The target is a ribosomal subunit interface protein from Pseudomonas. The site is a helical surface, and the binder is a nanobody that reaches it with its CDR1, CDR2 and CDR3 loops.

Target sequence: MQVLVNSDNHIDTSSSQASGIREHVQHKLQRFEDHLTRIELHLSDENGHKGGQDKRCQIEARPKGRDPVSVSHQAETLNQAIEGAMDKLGTVLERAVARTRVH

Starting nanobody: DVQLQESGGGSVQAGGSLTLSCTASGLNVKYTAMGWYRQAPGKERELIATIYSFGRTKYKDSVQGRFIITRDNTGDNTKSTVTLQMNRLKPEDTAVYYCNTLEIFTGKETWGQGTRVTVSS

Folding the sequences together gives this model.
């Protein structure tokens, strides 16, 4: 399972920081490793101001042999945006795995 | 705030070994990468080894196979000790070595004071 992290011009994500986020996501979603080829995170800051829910994480996941799925979450902090998006993705993928298991 | 305590530097002959230690406290272990940088006289500081919260490591090519970074997480997710085992040391390894922490979601870094390592031929 390959994990990619992309950020827009409004988020300053160093290469070391991006590597740390990739490793965290890889670990949190490792239960789906046999079902996925690729995960892409797209990080953005919707207004660049402190306060409000201005951090956004969009995740595109590529299940083996199926169409990609996408989720997103917006929150006050980058941590909360990423964790919320991963929770939504986990729910979607768990439902997808349950359907194929019955098949 | 993160607190760092480094130890283990000194002088050794070429071919010898040294172990550096760095204890970090006041951090969130799950969200903190740790690593070692070094700075030789007249050169820029360079990253030589990184260890992530879940145990994956990365090394600069010049130290790959000679240096081993390990991490022991203790306390309730708030304390981490990182060790750099430096084997088959060369005069080129002479530098000040710095422990570093990086909070991955904020980008906040904390740096150690530096530990001198001298390798004589």
């Amino acid at each position: 399972m390959q994990v990619l992290v992309n950020s827009d011009n409004h988020i300053d994500t160093s290469s070391s920081q991006a590597s740390g986020i990739r490793e965290h996501v890889q670990h949190k979603l490792q239960r789906f490793e046999d079902h996925l080829t690729r995960i892409e995170l797209h990080l953005s800051d919707e207004n660049g101001h402190k306060g409000g829910q201005d951090k956004r994480c969009q995740i595109e996941a590529r299940p083996k042999g199926r169409d990609p799925v996408s989720v997103s979450h917006q929150a006050e902090t980058l941590n909360q945006a990423i964790e919320g998006a991963m929770d939504k993705l986990g729910t979607v993928l768990e439902r997808a795995v349950a359907r194929t298991r019955v098949h | 705030d993160v607190q760092l305590q480094e130890s283990g530097g000194g002088s050794v002959q070429a071919g010898g070994s040294l172990t550096l230690s760095c204890t970090a406290s006041g951090l969130n272990v799950k969200y903190t990468a740790m690593g070692w940088y070094r700075q030789a006289p007249g050169k820029e500081r360079e990253l030589i080894a990184t260890i992530y919260s879940f145990g994956r490591t990365k090394y600069k090519d010049s130290v790959q196979g000679r240096f081993i970074i390990t991490r022991d997480n203790t306390g309730d997710n708030t304390k981490s000790t990182v060790t750099l085992q430096m084997n088959r040391l060369k005069p080129e390894d002479t530098a000040v070595y710095y422990c570093n922490t990086l909070e991955i979601f904020t980008g906040k870094e904390t740096w150690g004071q530096g530990t001198r390592v001298t390798v004589s031929s």

All structures and binding effects here are computed, not measured. Numbering is sequential along each chain, with no antibody scheme. Every change is made in the binder, and each mutant is compared with the baseline, the best design so far.

Problem: What happens when Tyr31 in CDR1 goes to Arg and Tyr52 in CDR2 to Met?

Solution: The mutant is predicted to bind worse. Tyr31 rests against the target's His24 and Asn79, whereas Arg31 keeps only Asn79. Met52 covers target Gly20 and Glu23 as tyrosine does, and binder Phe54 picks up Glu23. Flexible chains may fit less snugly than the rings they replace, but either change could be responsible.

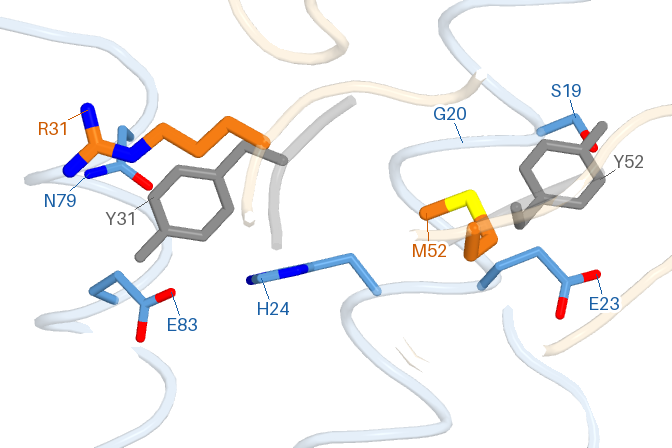
Tyr52 to Met and Tyr31 to Arg near target Gly20, Glu23, His24 and Asn79, with old side chains gray, new ones orange and target residues blue. Dashes in these pictures mark polar contacts in a single prediction; a bond that most other predictions lack is treated as absent in the text.

Problem: How does Tyr31 to Leu fare alongside Ile104 to His in CDR3?

Solution: The calculation strongly disfavors it and finds no reliable pose. In the baseline, Ile104 nestles against the target's Gly20, Ile21 and His24, with a backbone hydrogen bond to Gln17. A polar ring plausibly suits that partly greasy spot poorly, though Leu31 also removes an aromatic contact.

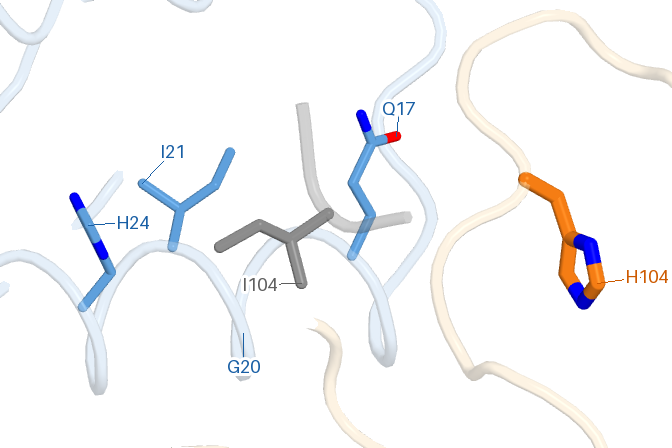
Ile104 to His, laid onto the baseline pose, with target Gln17, Gly20, Ile21 and His24.

Problem: What about Tyr31 to His, with Gly107 to Tyr in CDR3?

Solution: Predicted binding is much weaker, and the model cannot place the nanobody with confidence. Histidine offers the target's His24 and Asn79 a smaller ring. Gly107 only grazes target Gln17, but a bulky replacement could crowd the loop or restrict its backbone.

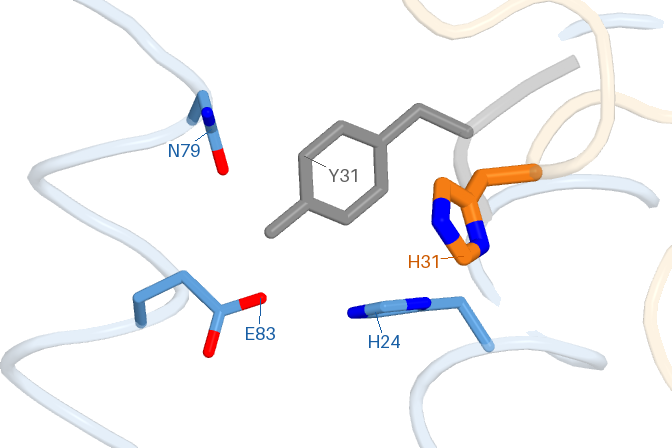
Tyr31 to His, superimposed on the baseline pose, near target His24, Asn79 and Glu83.

Problem: What follows from Arg56 to Lys in CDR2 and Gly107 to Ala?

Solution: The pair is predicted to weaken binding greatly, leaving no trustworthy pose. Arg56 lies against the target's Glu23 and forms a salt bridge with it. Lysine keeps the charge but lacks the flat guanidinium group, while alanine reduces backbone freedom. The baseline contacts do not account for so large an effect.

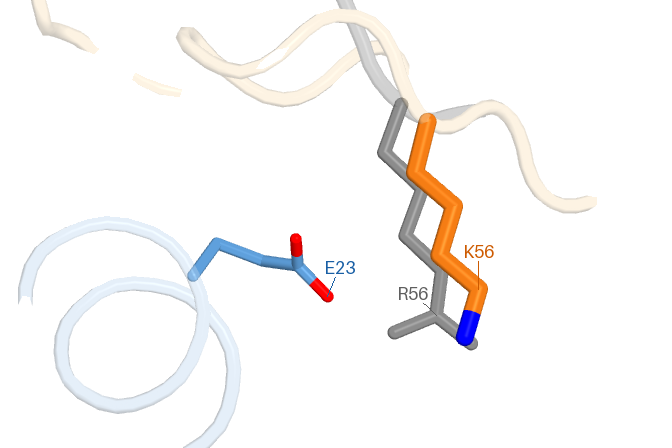
Arg56 to Lys, laid onto the baseline pose, beside target Glu23.

Problem: Suppose Lys30 in CDR1 goes to Leu and Tyr52 to Arg. What results?

Solution: The mutant is predicted to bind far worse, and its placement is uncertain. Leucine removes a positive charge near the target's Lys28, which ought to ease repulsion. Arginine, however, replaces the ring lying over target Gly20 and Glu23, and that loss may outweigh any relief.

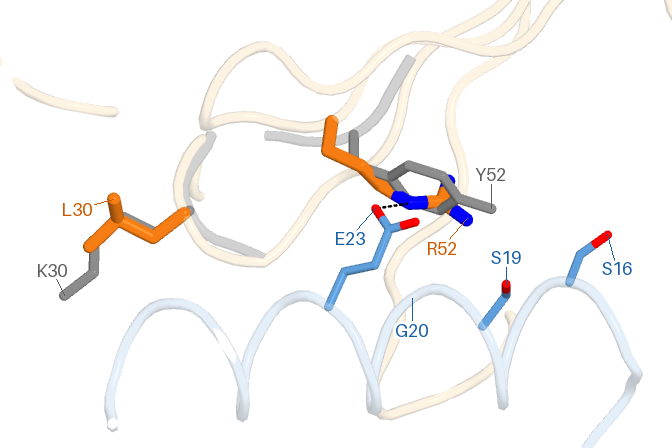
Tyr52 to Arg and Lys30 to Leu, with target Ser16, Ser19, Gly20 and Glu23.

Problem: What do Tyr31 to Phe and, in CDR3, Thr106 to Ala do?

Solution: They are strongly disfavored by the calculation, which settles on no dependable pose. Each removes a hydroxyl. Phenylalanine retains a ring for the target's His24 and Asn79, and Thr106 merely brushes target Gln17, so the contacts leave this result unexplained.

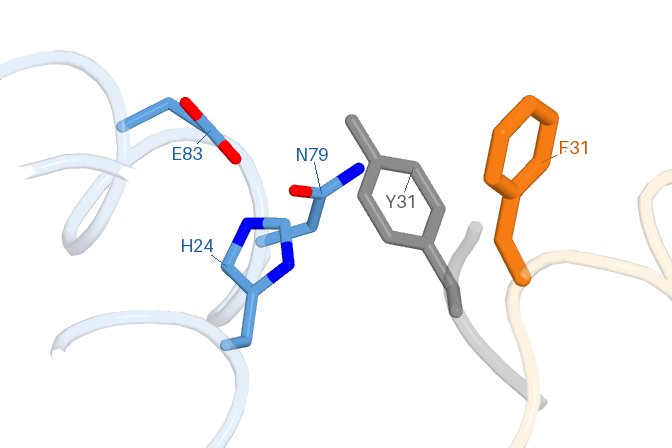
Tyr31 to Phe, superimposed on the baseline pose, near target His24, Asn79 and Glu83.

Problem: How does the design respond to Lys30 to Arg and Ile104 to Val?

Solution: It is predicted to bind more weakly. Arg30 stays positive and only skims the target's His24. Val104 keeps the backbone hydrogen bond to target Gln17 and the packing on Gly20 and Ile21, but no longer reaches His24. Isoleucine's extra carbon may be what fills that space.

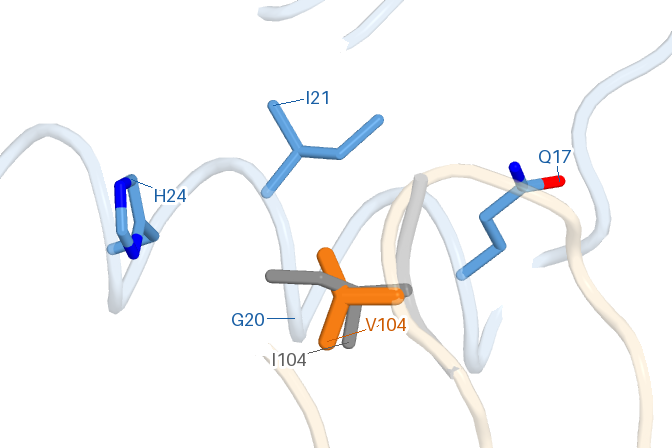
Ile104 to Val among target Gln17, Gly20, Ile21 and His24.

Problem: What if Phe54 in CDR2 goes to Tyr and Ile104 to Phe?

Solution: Binding is predicted to be much worse, with no credible pose. Phe54 leans on the target's His24 and His27, where an added hydroxyl needs room and a partner. At 104, a rigid ring may be too bulky to sit against target Gly20 and Ile21.

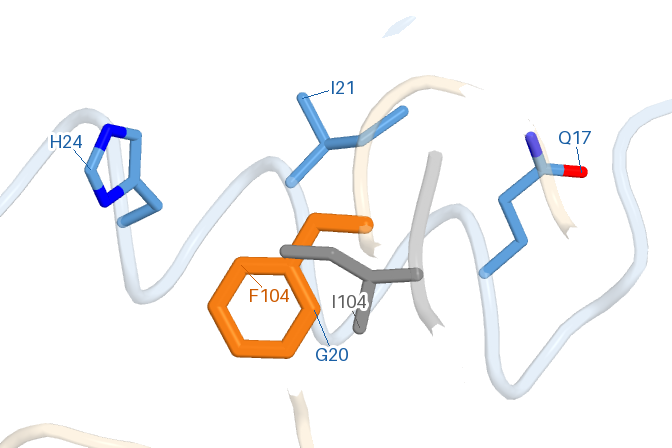
Ile104 to Phe, with target Gln17, Gly20, Ile21 and His24.

Problem: Within CDR3, what comes of Leu102 to Arg and Phe105 to Leu?

Solution: The calculation heavily disfavors them and yields no convincing complex. Leu102 touches the target's Ser16, while Phe105 spans target Ile21, His24, Asn79 and Ile82. Leucine probably cannot fill the ring's place, and arginine brings charge to a neutral contact.

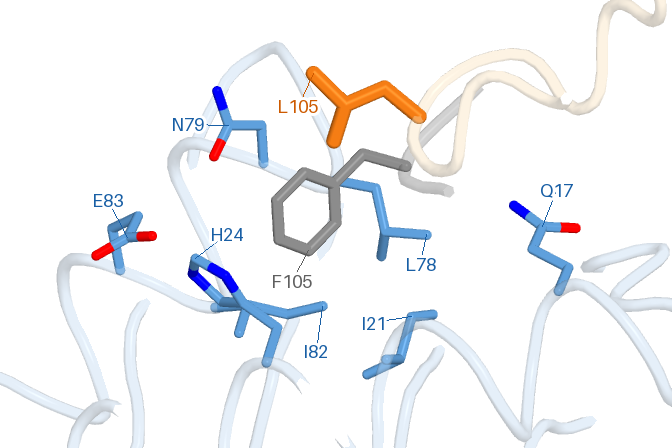
Phe105 to Leu, laid onto the baseline pose, near target Ile21, His24, Asn79 and Ile82.

Problem: What is the effect of Lys30 to Glu, with Glu109 to Gln in CDR3?

Solution: The mutant is predicted to bind far more tightly and becomes the baseline. Where Lys30 faces a like charge in the target's Lys28, Glu30 forms a salt bridge and also packs against His24, albeit near the negative Glu83. Binder Tyr31 gains a hydrogen bond to that Glu83. In CDR2, Phe54 and Lys58 pick up target Glu23, while Tyr52 leaves Gly20 and Phe54 leaves His24. Position 109 has no lasting target contact before or after, so turning repulsion into attraction is the likelier cause, though it is not tested alone.

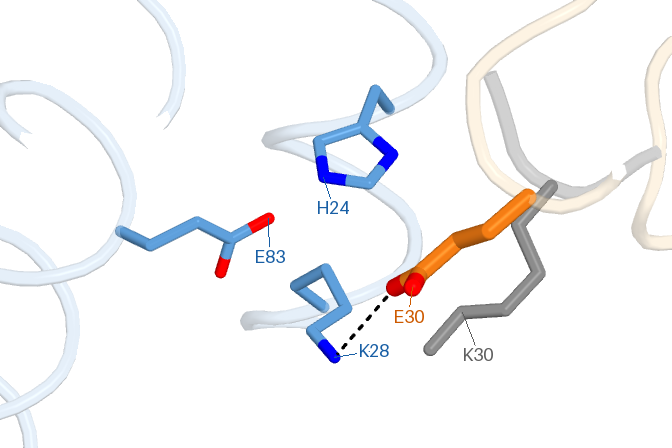
Lys30 to Glu, with target His24, Lys28 and Glu83.

Problem: On this baseline, how do Ile104 to Ser and Gly107 to Leu fare?

Solution: They are predicted to weaken binding sharply, and no reliable pose emerges. Serine is small and polar, so it would leave the target's Gly20 and His24 less covered. Leu107 meanwhile adds bulk at the edge of the site, near target Gln17.

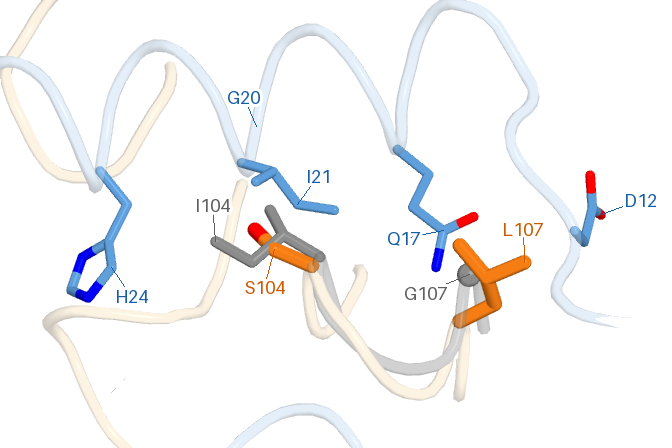
Ile104 to Ser and Gly107 to Leu, with target Gln17, Gly20, Ile21 and His24.

Problem: What happens with Tyr31 to His and Tyr52 to Phe?

Solution: This mutant is predicted to bind better, and both changes pass into the baseline. Tyr52 packs only on the target's Glu23, whereas Phe52 lies across Ser19, Gly20 and Glu23. Glycine has no side chain, so a flat ring can approach the helix closely. The backbones of binder Ser53 and Phe54 now hydrogen-bond to Glu23, and Phe54 regains target His24. The Arg56 salt bridge and Lys58 packing with Glu23 both go.

His31 gives up the hydrogen bond to target Glu83 and only grazes His24 and Asn79, while Glu30 is no longer close to Glu83. Closer seating of CDR2 may explain the gain, though the changes are not separated. His31 also appears in the heavily disfavored mutant with Tyr107, showing how little a pair reveals about one member.

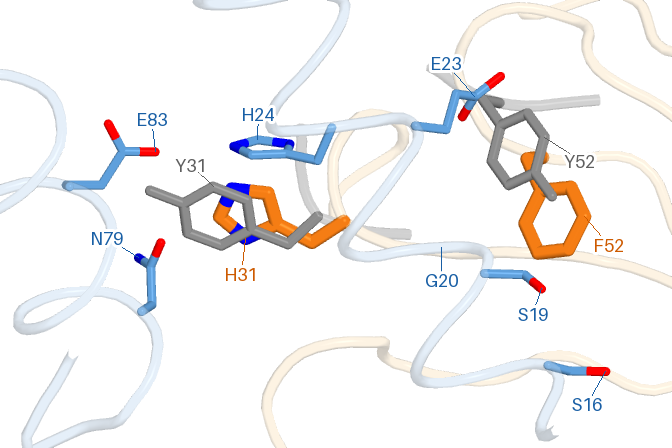
Tyr52 to Phe and Tyr31 to His near target Ser19, Gly20, Glu23, His24 and Asn79.

Problem: What do Phe52 to Ser and Thr106 to Ile bring?

Solution: Predicted binding is far weaker. Ser52 loses the target's Ser19 and Gly20 and scarcely reaches Glu23. The backbone hydrogen bonds from binder Ser53, Phe54 and Gly55 to Glu23 vanish, and a new salt bridge from Lys58 evidently does not compensate. Ile106 brushes target Gln17 just as threonine does, which points toward the missing ring.

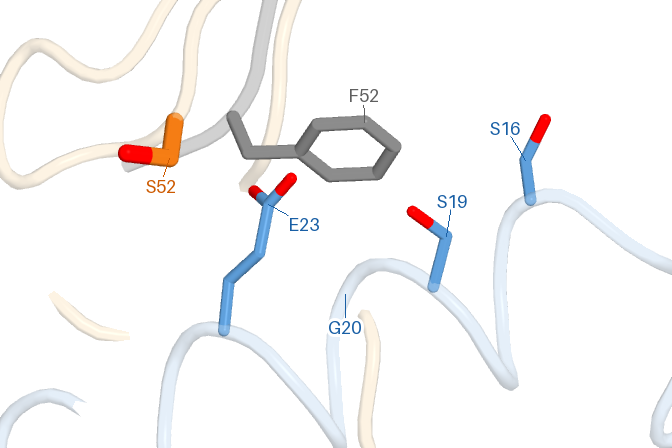
Phe52 to Ser, with target Ser16, Ser19, Gly20 and Glu23.

Problem: How about Phe54 to Gln together with Ile104 to Ser?

Solution: The calculation strongly disfavors this mutant and cannot position it reliably. Phe54 covers the target's Glu23, His24 and His27, and Ile104 covers Gly20, Ile21 and His24. Polar replacements probably strip nonpolar packing from both CDR2 and CDR3.

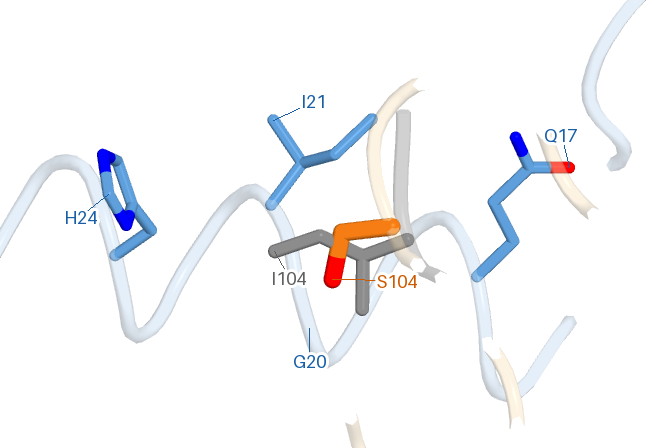
Ile104 to Ser, superimposed on the baseline pose, among target Gln17, Gly20, Ile21 and His24.

Problem: What results from Phe52 to Tyr and Phe54 to Gly?

Solution: The mutant is predicted to bind worse. Tyr52 keeps the same packing partners, but Gly54 retains only a glancing touch on the target's His27. Positions 53 to 55 lose their backbone hydrogen bonds to target Glu23, while Arg56 regains its salt bridge. Glu30 trades its bridge to target Lys28 for a backbone hydrogen bond with His24. Removing the ring at 54 may let both loops shift.

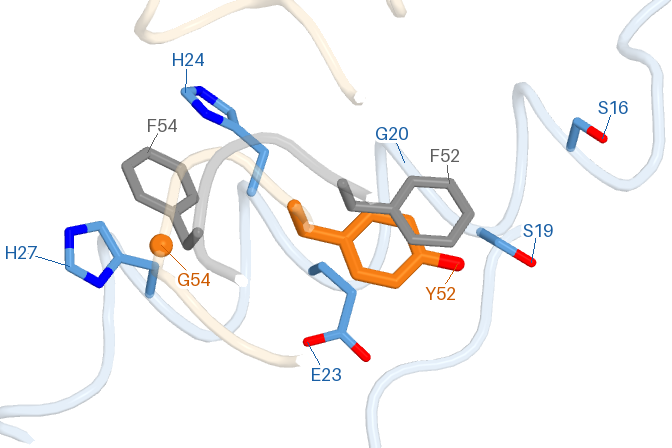
Phe52 to Tyr and Phe54 to Gly, with target Ser19, Gly20, Glu23, His24 and His27.

Problem: And if Phe52 to Tyr comes with Leu102 to Phe?

Solution: It is predicted to bind more weakly. Tyr52 still covers the target's Ser19, Gly20 and Glu23, Phe102 meets Ser16 and Gln17 as leucine does, and binder Phe105 regains a backbone hydrogen bond to Gln17. Yet Ser53, Gly55 and Arg56 lose theirs to Glu23. Both mutants that restore Tyr52 lose the Ser53 and Gly55 bonds, suggesting that its hydroxyl disturbs the seating of CDR2.

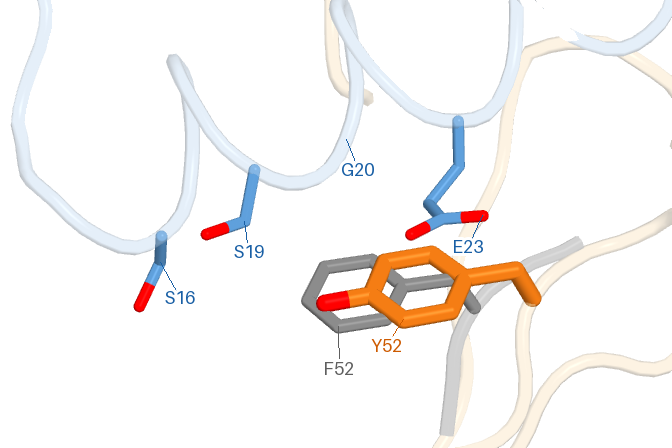
Phe52 to Tyr beside target Ser16, Ser19, Gly20 and Glu23.

Problem: What is the outcome of Ile104 to Leu and Phe105 to Tyr?

Solution: The pair is predicted to weaken binding greatly. Leu104 holds the target's Gln17 and Gly20 but loses Ile21 and His24, so branching seems to matter as well as size. Tyr105 keeps target Ile21, Asn79 and Ile82, but exchanges packing on His24 for a hydrogen bond. In CDR2, backbone bonds from positions 53 to 55 to target Glu23 give way to salt bridges from Arg56 and Lys58, again without rescuing the design.

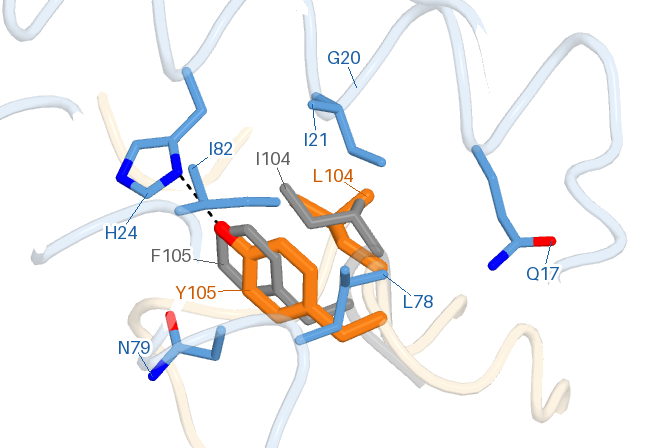
Phe105 to Tyr and Ile104 to Leu, with target Gln17, Gly20, Ile21, His24, Asn79 and Ile82.

Problem: What do Phe105 to Glu and Gly107 to Pro do?

Solution: The mutant is predicted to bind far worse and has no dependable pose. Glutamate would put a charge against the target's nonpolar Ile21 and Ile82, while proline restricts the backbone and may reshape CDR3.

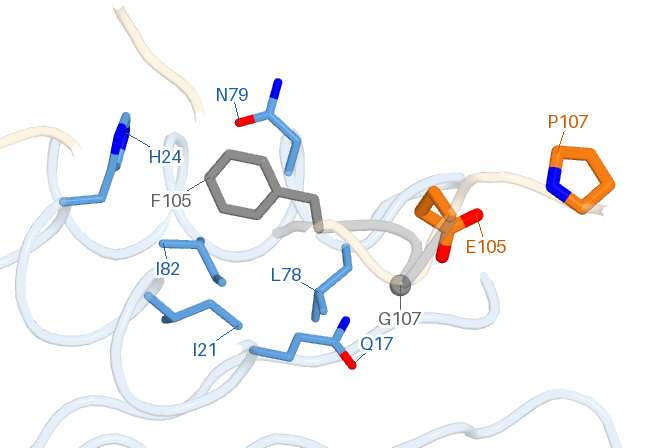
Phe105 to Glu and Gly107 to Pro, laid onto the baseline pose, near target Ile21, His24, Asn79 and Ile82.

The best design overall carries Lys30 to Glu, Tyr31 to His, Tyr52 to Phe and Glu109 to Gln. It is predicted to bind far better than the start, with a confidently modelled interface.

Final nanobody: DVQLQESGGGSVQAGGSLTLSCTASGLNVEHTAMGWYRQAPGKERELIATIFSFGRTKYKDSVQGRFIITRDNTGDNTKSTVTLQMNRLKPEDTAVYYCNTLEIFTGKQTWGQGTRVTVSS

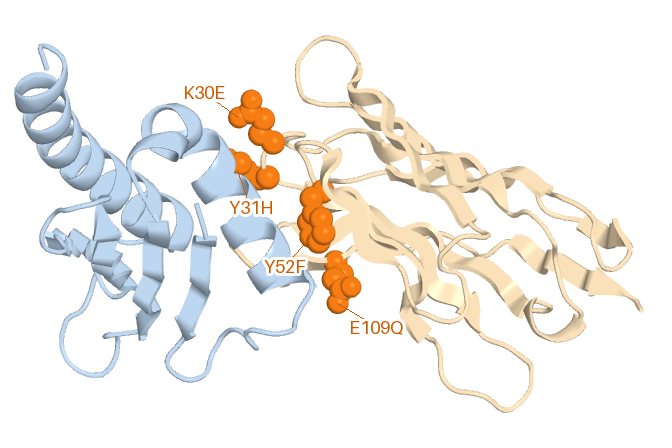
The whole final complex, with the target pale blue, the binder pale orange and side chains that differ from the start as orange spheres.

What does this target want? Since the changes come in pairs, preferences at single positions are inferences. The predictions favor an acidic side chain at binder position 30, facing target Lys28. In CDR2 they favor phenylalanine at 52, over target Ser19, Gly20 and Glu23, and at 54, against Glu23, His24 and His27. Backbone hydrogen bonds from binder positions 53 to 56 to Glu23 accompany better predictions than salt bridges to it, and binder Lys58 adds a hydrogen bond to target Ser19.

In CDR3 they favor keeping Leu102 by target Ser16 and Gln17, Ile104 against Gly20, Ile21 and His24 with its backbone bonded to Gln17, and Phe105 across Ile21, His24, Asn79 and Ile82. Binder positions 31 and 109 contribute little direct contact in this design. The calculation argues against a positive charge at 30, small or polar side chains at 52, 54, 104 and 105, and even close substitutes for Ile104 and Phe105. Gly107 is best left alone, since every mutant that replaces it is strongly disfavored.